Side-chain changes in a minibinder against a bacterial kinase

The target is 4-diphosphocytidyl-2-C-methyl-D-erythritol kinase from Pseudomonadota.

Target sequence: MTTWPAPAKLNLFLHVTGRRADGYHTLQTVFQFLDYADELTFVVTDDGRISRAAPVAGVSEERDLTLRAAHLLKERCGVTRGVQIHLAKHLPIGGGLGGGSSDAATTLLALNELWGAHLSIPELAALGLKLGADVPVFVHGHTAWAEGIGEVLTPVEPEEAWYLVVVPPVQVSTAQVFAAPELTRYSPPLTIRDFHEGRGLRNDLEPVVRSRYPEVDRAMRLLAEFGAPRMSGSGGCVFLRVTDADRGRQILERIPKPFTGFVAQGLNRHPLLGKRGDSSPWGVAKR

Starting minibinder: MRRRRRRYDSEKDQEAAWEIFAEKMMKAPIDDLELQEKIIKAYFRYLKENFDNFDDYGIYFGYFNAPFDYFDEDEDVDDLLDDFAEAMEEFLKR

Modelled complex:
């Protein structure tokens, strides 16, 4: 019965500050969670198998980061029990909202408790880094300024604003975006003060994505009539700060098919770690 | 096991490998995810086989969301790896 949330994130900005010799790009960004989440449940088994309860549309087993996360933890800690994972997928696949990484992080956190593996948060975050650069921020559970490849985290507390998120009908290839010759790769580093004052913030991936993916460009143009939209991560999702949830819904009603979207509030604390004890240590307050 | 006979500037070689990777990735059709994955696998396999400082077998890089390096004998990846090595030699002669 216990449901484990895996929230979305936004990149409130993203600057590419360099490229390492191994091909990873270095960046600066702020990850803020959203109160919109996938939901996972776990049934611990005695057969040592790791499996899904049902297929997940658009996510093959070999690409399922929840299965990979479970295997990684099982191997690291010598766990002999298994698990059946059920994922209620609400977040778009490949949308720049961190859906797969969030699911993976929640899986690590949940199984660390349910299997009694007892890794520390720093140990889980280090393990999560093997699954994706975004996984550590979800494991730590704090809105964060991020550097390096996304794993060097400093907690920050931006406003928990309301956002309209628009989902274009396309999956963006992150690999092609980072491979693009026109990508800005050496943006001058910002400071955390620059972020708080709103100075020089942009998503360096956005021009490449808008040029190569007309659906993302269209989403940006649609939202530009209502404010200053930004792209999250490598996209394709775009977001617009709105004054409140009702305003977000009014704008969303004007977004034409096949675009979809949702309204969500920024969260500076992950649902599993940010609650003040109003819920169980691992349970989510009913929202 | 890789064998090294000639000293290679590892930073310089890694940057050349990236340029070749980027060129091949940009030639791949935007919707051919299978080819894009094979190009990613060939790139990381080349790095692993050719650079002493790249020893983390099977790492997923978050930006690529690539599957683990759990495939074994993929003839298409072997051919891409050979083409990659040939392109490296040509690139470094410019």
């Amino acid at each position: 019965m216990t449901t484990w949330p895996a929230p979305a994130k936004l990149n409130l900005f993203l600057h590419v500050t360099g490229r390492r010799a191994d091909g990873y790009h270095t960046l600066q960004t702020v990850f803020q969670f959203l109160d919109y989440a996938d939901e996972l449940t776990f049934v611990v088994t005695d057969d040592g198998r790791i499996s899904r309860a049902a297929p997940v549309a658009g996510v093959s087993e070999e690409r399922d980061l929840t299965l990979r996360a479970a295997h990684l933890l099982k191997e690291r800690c010598g766990v002999t029990r298994g698990v059946q994972i059920h994922l209620a997928k609400h977040l778009p696949i490949g949308g720049g909202l961190g859906g797969g990484s969030s699911d993976a992080a929640t899986t690590l956190l949940a199984l660390n408790e349910l299997w009694g593996a007892h890794l520390s948060i720093p140990e889980l975050a280090a393990l999560g880094l093997k699954l994706g650069a975004d996984v550590p921020v979800f494991v730590h559970g704090h809105t964060a300024w991020a550097e390096g490849i996304g794993e060097v985290l400093t907690p920050v507390e931006p406003e928990e604003a309301w956002y309209l998120v628009v989902v274009p009908p396309v999956q963006v290839s992150t690999a092609q975006v980072f491979a693009a010759p026109e990508l800005t790769r050496y943006s001058p580093p910002l400071t955390i003060r620059d972020f708080h004052e709103g100075r020089g913030l942009r998503n360096d991936l956005e021009p490449v994505v808008r040029s190569r993916y007309p659906e993302v460009d269209r989403a940006m143009r649609l939202l530009a009539e209502f404010g200053a939209p930004r792209m999250s991560g490598s996209g394709g999702c775009v977001f617009l700060r709105v004054t409140d949830a009702d305003r977000g819904r009014q704008i969303l009603e004007r977004i034409p098919k096949p675009f979809t979207g949702f309204v969500a509030q920024g969260l500076n604390r992950h649902p599993l770690l940010g609650k003040r004890g109003d819920s169980s240590p691992w349970g989510v307050a009913k929202r | 096991m890789r064998r090294r006979r000639r000293r290679y500037d590892s930073e310089k070689d890694q940057e050349a490998a990236w340029e070749i990777f980027a060129e091949k990735m940009m030639k791949a059709p935007i919707d051919d995810l299978e080819l894009q994955e094979k190009i990613i696998k060939a790139y990381f396999r080349y790095l692993k086989e050719n650079f002493d400082n790249f020893d983390d077998y099977g790492i997923y890089f978050g930006y690529f969301n690539a599957p683990f390096d759990y495939f074994d004998e993929d003839e298409d990846v072997d051919d891409l790896l050979d083409d990659f090595a040939e392109a490296m030699e040509e690139f470094l002669k410019r």

Every structure here is computed, as is every verdict on whether a change helps, harms or preserves binding; nothing was measured.

With the starting minibinder as the template, what does M25H in helix 1 do?

Result: The design is much less likely to bind, by the model, and the template stays. Binder Met25 lies against target Ala175, Gln176 and Ala179, with a backbone hydrogen bond to Gln176. With histidine, no reliable binding arrangement emerges. A rigid, polar ring probably suits this alanine-rich surface less well than a flexible, nonpolar chain.

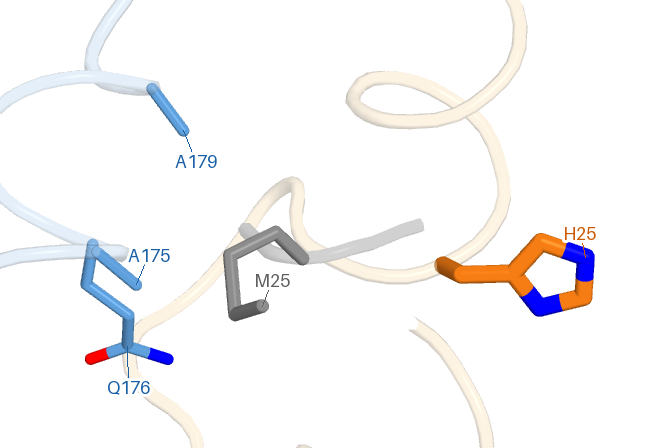
M25H, laid onto the earlier design's pose beside target Ala175, Gln176 and Ala179, with the old side chain gray, the new one orange and target residues blue. Throughout, dashed lines are the polar contacts of just the one model drawn; the text goes by what most predictions agree on, which may be fewer bonds.

How does the binder fare with I30K+Y63Q, in a loop and helix 3?

Result: It outperforms the template in silico and replaces it. Lys30 keeps isoleucine's contact with target Tyr213 and adds a hydrogen bond to the backbone of target Arg212. Gln63, like the tyrosine, rests on target Tyr24 and Phe178, but also touches His25 and hydrogen-bonds to its backbone. Both new side chains combine a hydrocarbon stem for packing with a polar tip, though their separate effects are unknown.

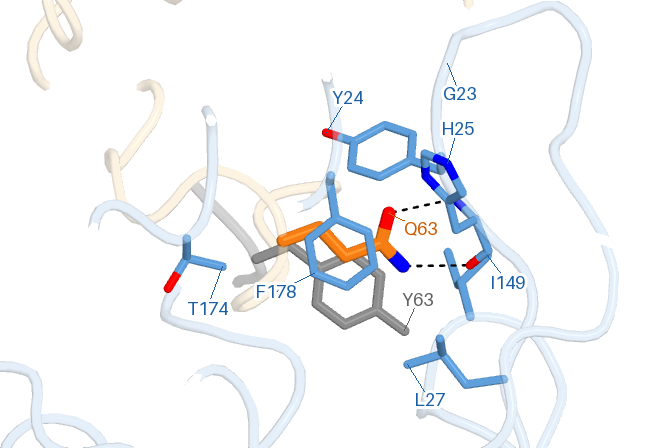
Y63Q with target Tyr24, His25 and Phe178.

What follows from M26Y in helix 1 together with I40N+F44P in helix 2?

Result: Binding is less likely, by the model, so all three are dropped. The binder shifts, and Tyr26 loses methionine's contact with target Gln176 while reaching Pro181 and Arg212. Asn40 only grazes target Ala175, where isoleucine packed, and Pro44 gives up phenylalanine's contact with target Tyr24. Lost nonpolar packing could be responsible, as could proline straining the helix.

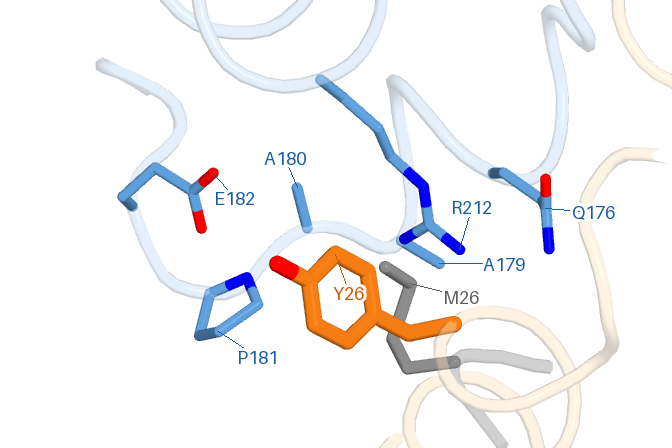
M26Y with target Gln176, Ala179, Ala180, Pro181 and Arg212.

What is the effect of A28H+Q63L+Y70N, in a loop, helix 3 and helix 4?

Result: This design underperforms badly in silico and is discarded. His28 preserves alanine's backbone hydrogen bond to target Gln176, and binder position 70 has no lasting target contact before or after. Leu63 touches only target Phe178, losing glutamine's packing on Tyr24 and His25 and its hydrogen bond, which a hydrocarbon side chain cannot supply. That is the clearest loss, but the other changes may contribute.

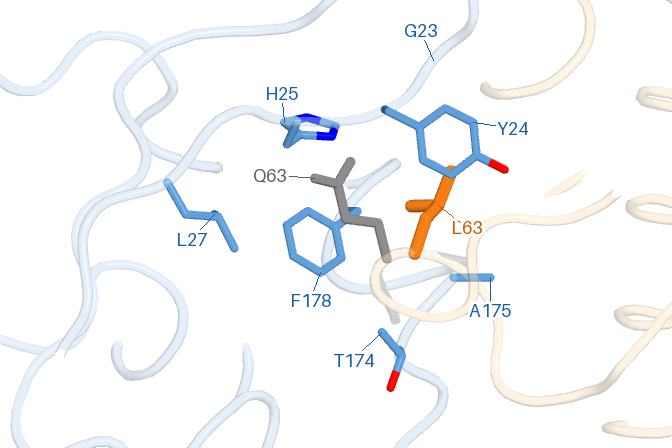
Q63L with target Tyr24, His25 and Phe178.

What happens with W18K alone, in helix 1?

Result: By the model, the binder becomes far less likely to bind, and Trp18 stays. Its broad ring covers target Arg19, Gly23, His25 and Ala179. Lysine keeps only Arg19 of these, turning to Ala21 and hydrogen-bonding to the target backbone at Arg20 and Ala21. The pose moves, and binder Glu15 loses its salt bridge to target Arg19. The new hydrogen bonds apparently cannot replace the ring's packing.

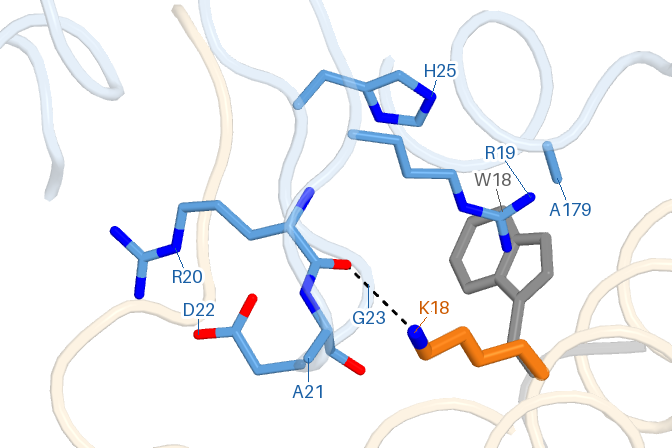
W18K with target Arg19, Arg20, Ala21, Gly23, His25 and Ala179.

How does F61M in helix 3 compare with the template?

Result: The two perform about equally in silico, and the template is retained. Binder Phe61 only brushes target Tyr24, whereas the more flexible methionine settles against target Leu131 and Gly132. An added contact need not improve the prediction.

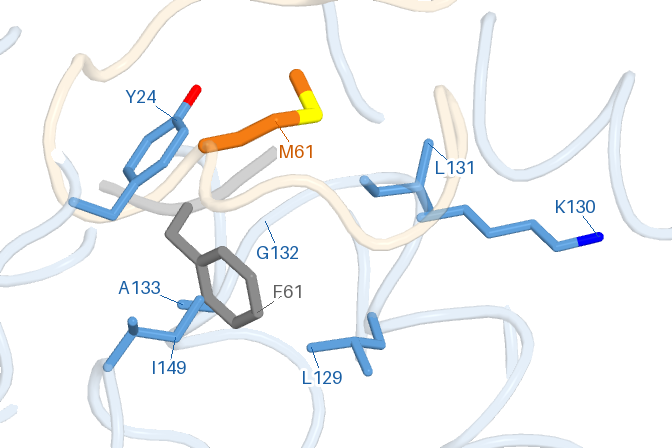
F61M with target Tyr24, Leu131 and Gly132.

What does E15D in helix 1 do?

Result: The design is more likely to bind, by the model, and becomes the template. Aspartate is one carbon shorter than glutamate and keeps the salt bridge to target Arg19. Elsewhere, binder Leu33 and Phe64 gain contacts with target Arg63 and Gly23, respectively, while binder Glu11, Ile40 and Ile59 each lose one. The shorter acid may hold the bridge in a better geometry, but the contacts do not clearly explain the gain.

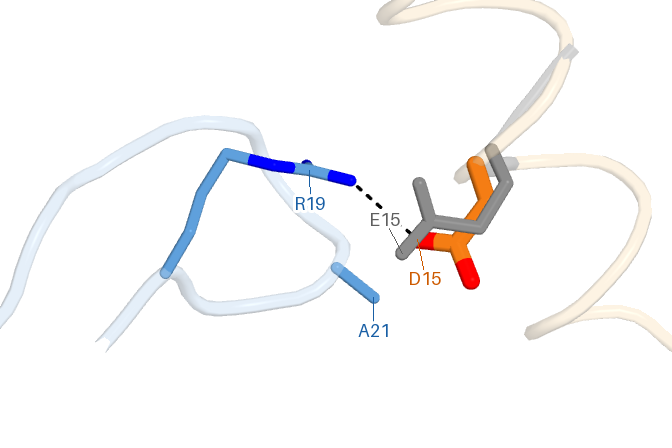
E15D with target Arg19 and Ala21.

What comes of K30P, in the loop after helix 1?

Result: In silico it is roughly a tie, so Lys30 remains. Proline loses the hydrogen bond to target Arg212 and only skims Ser173, Gln176 and Tyr213. Binder Trp18 meanwhile gains target Phe178, and binder Phe64 trades target Gly23 for Ala175. The lysine's hydrogen bond seems dispensable, perhaps because packing elsewhere compensates.

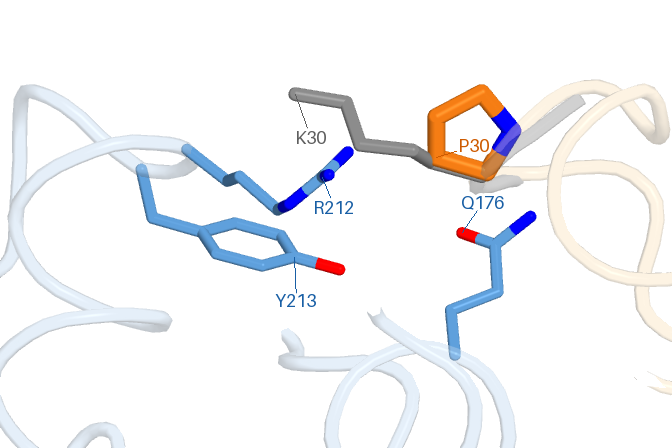
K30P with target Gln176, Arg212 and Tyr213.

How does E37D in helix 2 fare?

Result: The design is about as likely to bind as before, by the model, and is not adopted. Either acid forms a salt bridge with target Arg63, although binder Leu33 and Phe64 each lose a contact in the aspartate version. This arginine appears to accept a negative partner of either length.

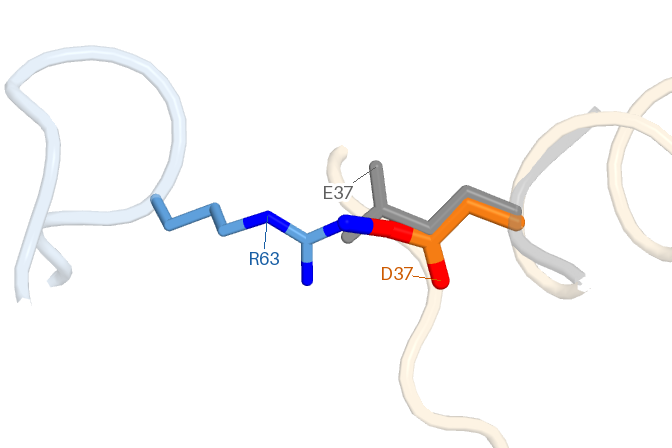
E37D with target Arg63.

What about D15Q+W18F in helix 1, combined with P29E in the following loop?

Result: The combination underperforms in silico, leaving the template in place. Neutral Gln15 reduces the salt bridge with target Arg19 to a hydrogen bond. Phe18 still covers target Arg19 and Gly23, but the smaller ring misses Ala179. Binder position 29 hardly touches target Gln176 in either form. The lost charge and the reduced ring are both plausible causes.

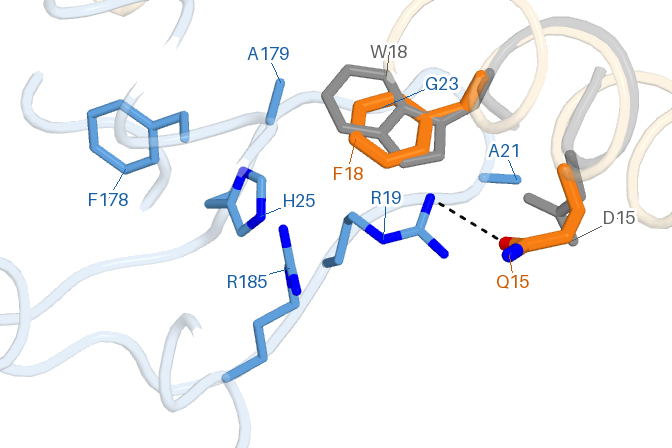
W18F and D15Q with target Arg19, Gly23 and Ala179.

What does the model make of W18R in helix 1, plus F54G+P67N in loops?

Result: It rates the design much less likely to bind, and none of these changes is kept. Arg18 hydrogen-bonds to the backbone of target Ala21, but loses tryptophan's packing and puts a positive charge near target Arg19. Gly54 has no side chain to replace phenylalanine against target Asp22, and Asn67 loses proline's faint contacts. The binder shifts, and its Asp15 salt bridge breaks. This echoes W18K, though the loop changes may share the blame.

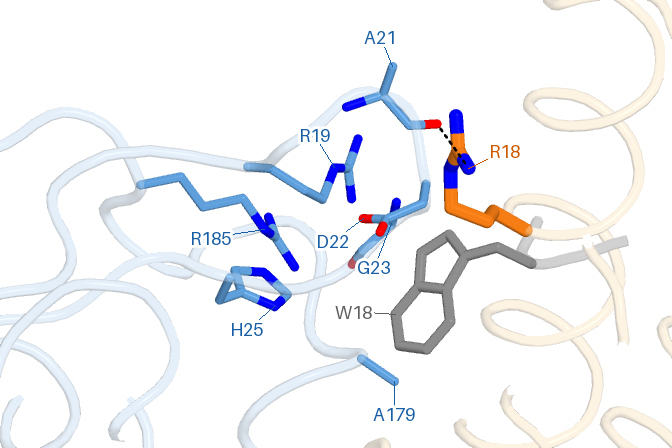
W18R with target Arg19, Ala21, Gly23 and Ala179.

What is the outcome of Q14L+Y60L+F68Y, in helices 1, 3 and 4?

Result: This design outperforms the template in silico and takes over. Leu14 extends glutamine's contact with target Ala21 to Asp22. Whereas Tyr60 was only grazing target Leu129 and Ala133, Leu60 packs against target Tyr24 and makes a backbone hydrogen bond to it. Tyr68 brushes target Lys130, where phenylalanine had no stable contact. Binder Trp18 also gains target Phe178, though some other contacts are lost. The leucines may fit the target loop more snugly, but no change is tested alone.

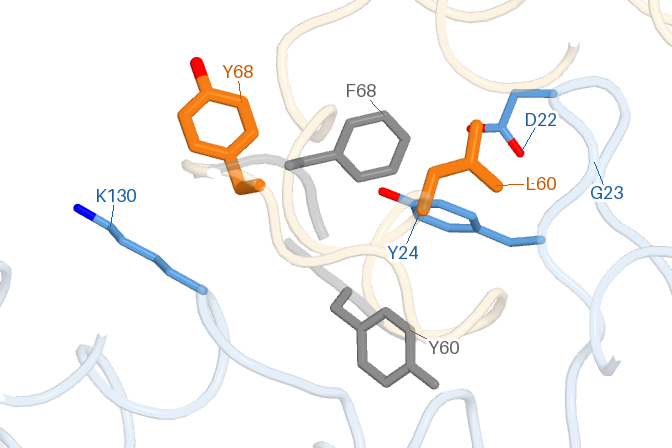
Y60L and F68Y with target Tyr24 and Lys130, the old binder laid onto the new pose.

How do the loop changes K30R+D56P+N65D turn out?

Result: They make binding less likely, by the model, and are set aside. Arg30 keeps lysine's contacts and adds a salt bridge with target Glu215. However, Pro56 loses aspartate's backbone hydrogen bond to target Tyr24, and Asp65 loses asparagine's hydrogen bond to target Thr174. These losses, or a loop distorted by proline, may outweigh the new charge pair.

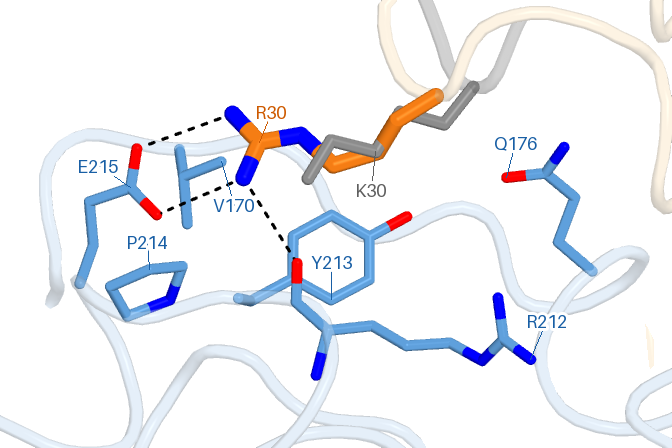
K30R with target Arg212, Tyr213 and Glu215.

What results from D15G+E37P+L60N, in helices 1, 2 and 3?

Result: The design underperforms by a wide margin in silico, and the template stands. Gly15 and Pro37 remove the salt bridges to target Arg19 and Arg63. Asn60 keeps the backbone hydrogen bond to target Tyr24 but loses leucine's packing there. Glycine and proline also tend to weaken helices, so both folding and contacts may suffer.

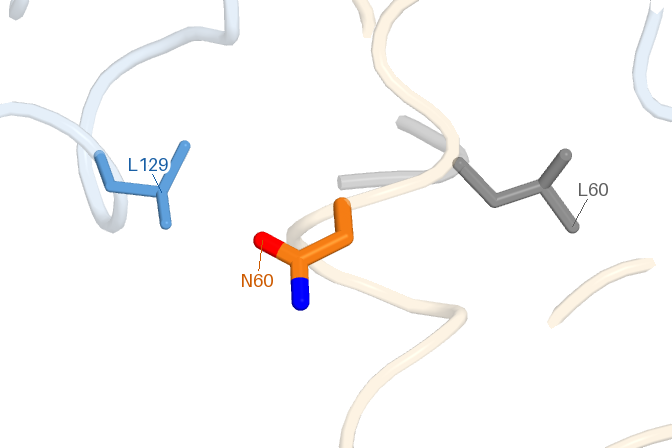
L60N near target Leu129, with the old binder laid onto the new pose.

The best design overall carries Q14L+E15D+I30K+Y60L+Y63Q+F68Y. It far outperforms the starting minibinder in silico, and its interface is predicted with confidence.

Final sequence: MRRRRRRYDSEKDLDAAWEIFAEKMMKAPKDDLELQEKIIKAYFRYLKENFDNFDDYGILFGQFNAPYDYFDEDEDVDDLLDDFAEAMEEFLKR

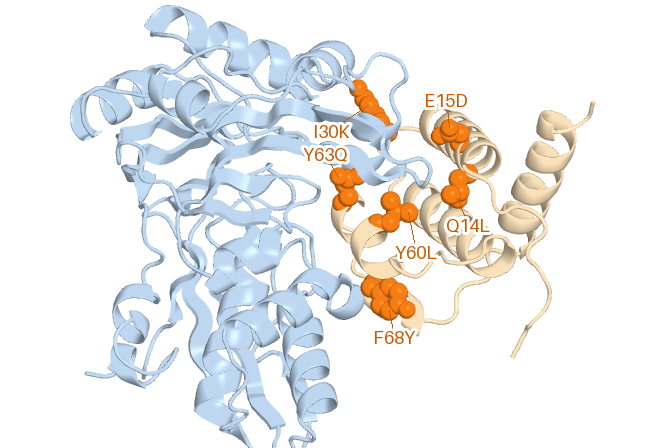
The whole final complex, with the target pale blue, the binder pale orange and side chains that differ from the start shown as orange spheres.

For this target, the predictions favor a broad aromatic ring at binder position 18, with tryptophan spanning target Arg19, Gly23, His25, Phe178 and Ala179, and a flexible nonpolar methionine at 25 against target Ala175, Gln176 and Ala179. They also favor acids facing the target's arginines: aspartate over glutamate at 15 for Arg19, and either one at 37 for Arg63.

Evidence from combined changes is less certain. It supports leucines at binder positions 14 and 60 against the target loop from Ala21 to Tyr24, glutamine at 63 bonding to the backbone of target His25, and retaining binder Asp56 and Asn65 for their hydrogen bonds. Binder positions 30 and 61 show some tolerance.

The predictions argue against a positive charge at binder position 18 and histidine at 25. More tentatively, they disfavor giving up the two salt bridges, trading nonpolar packing for short polar side chains, and putting proline or glycine into the interface helices.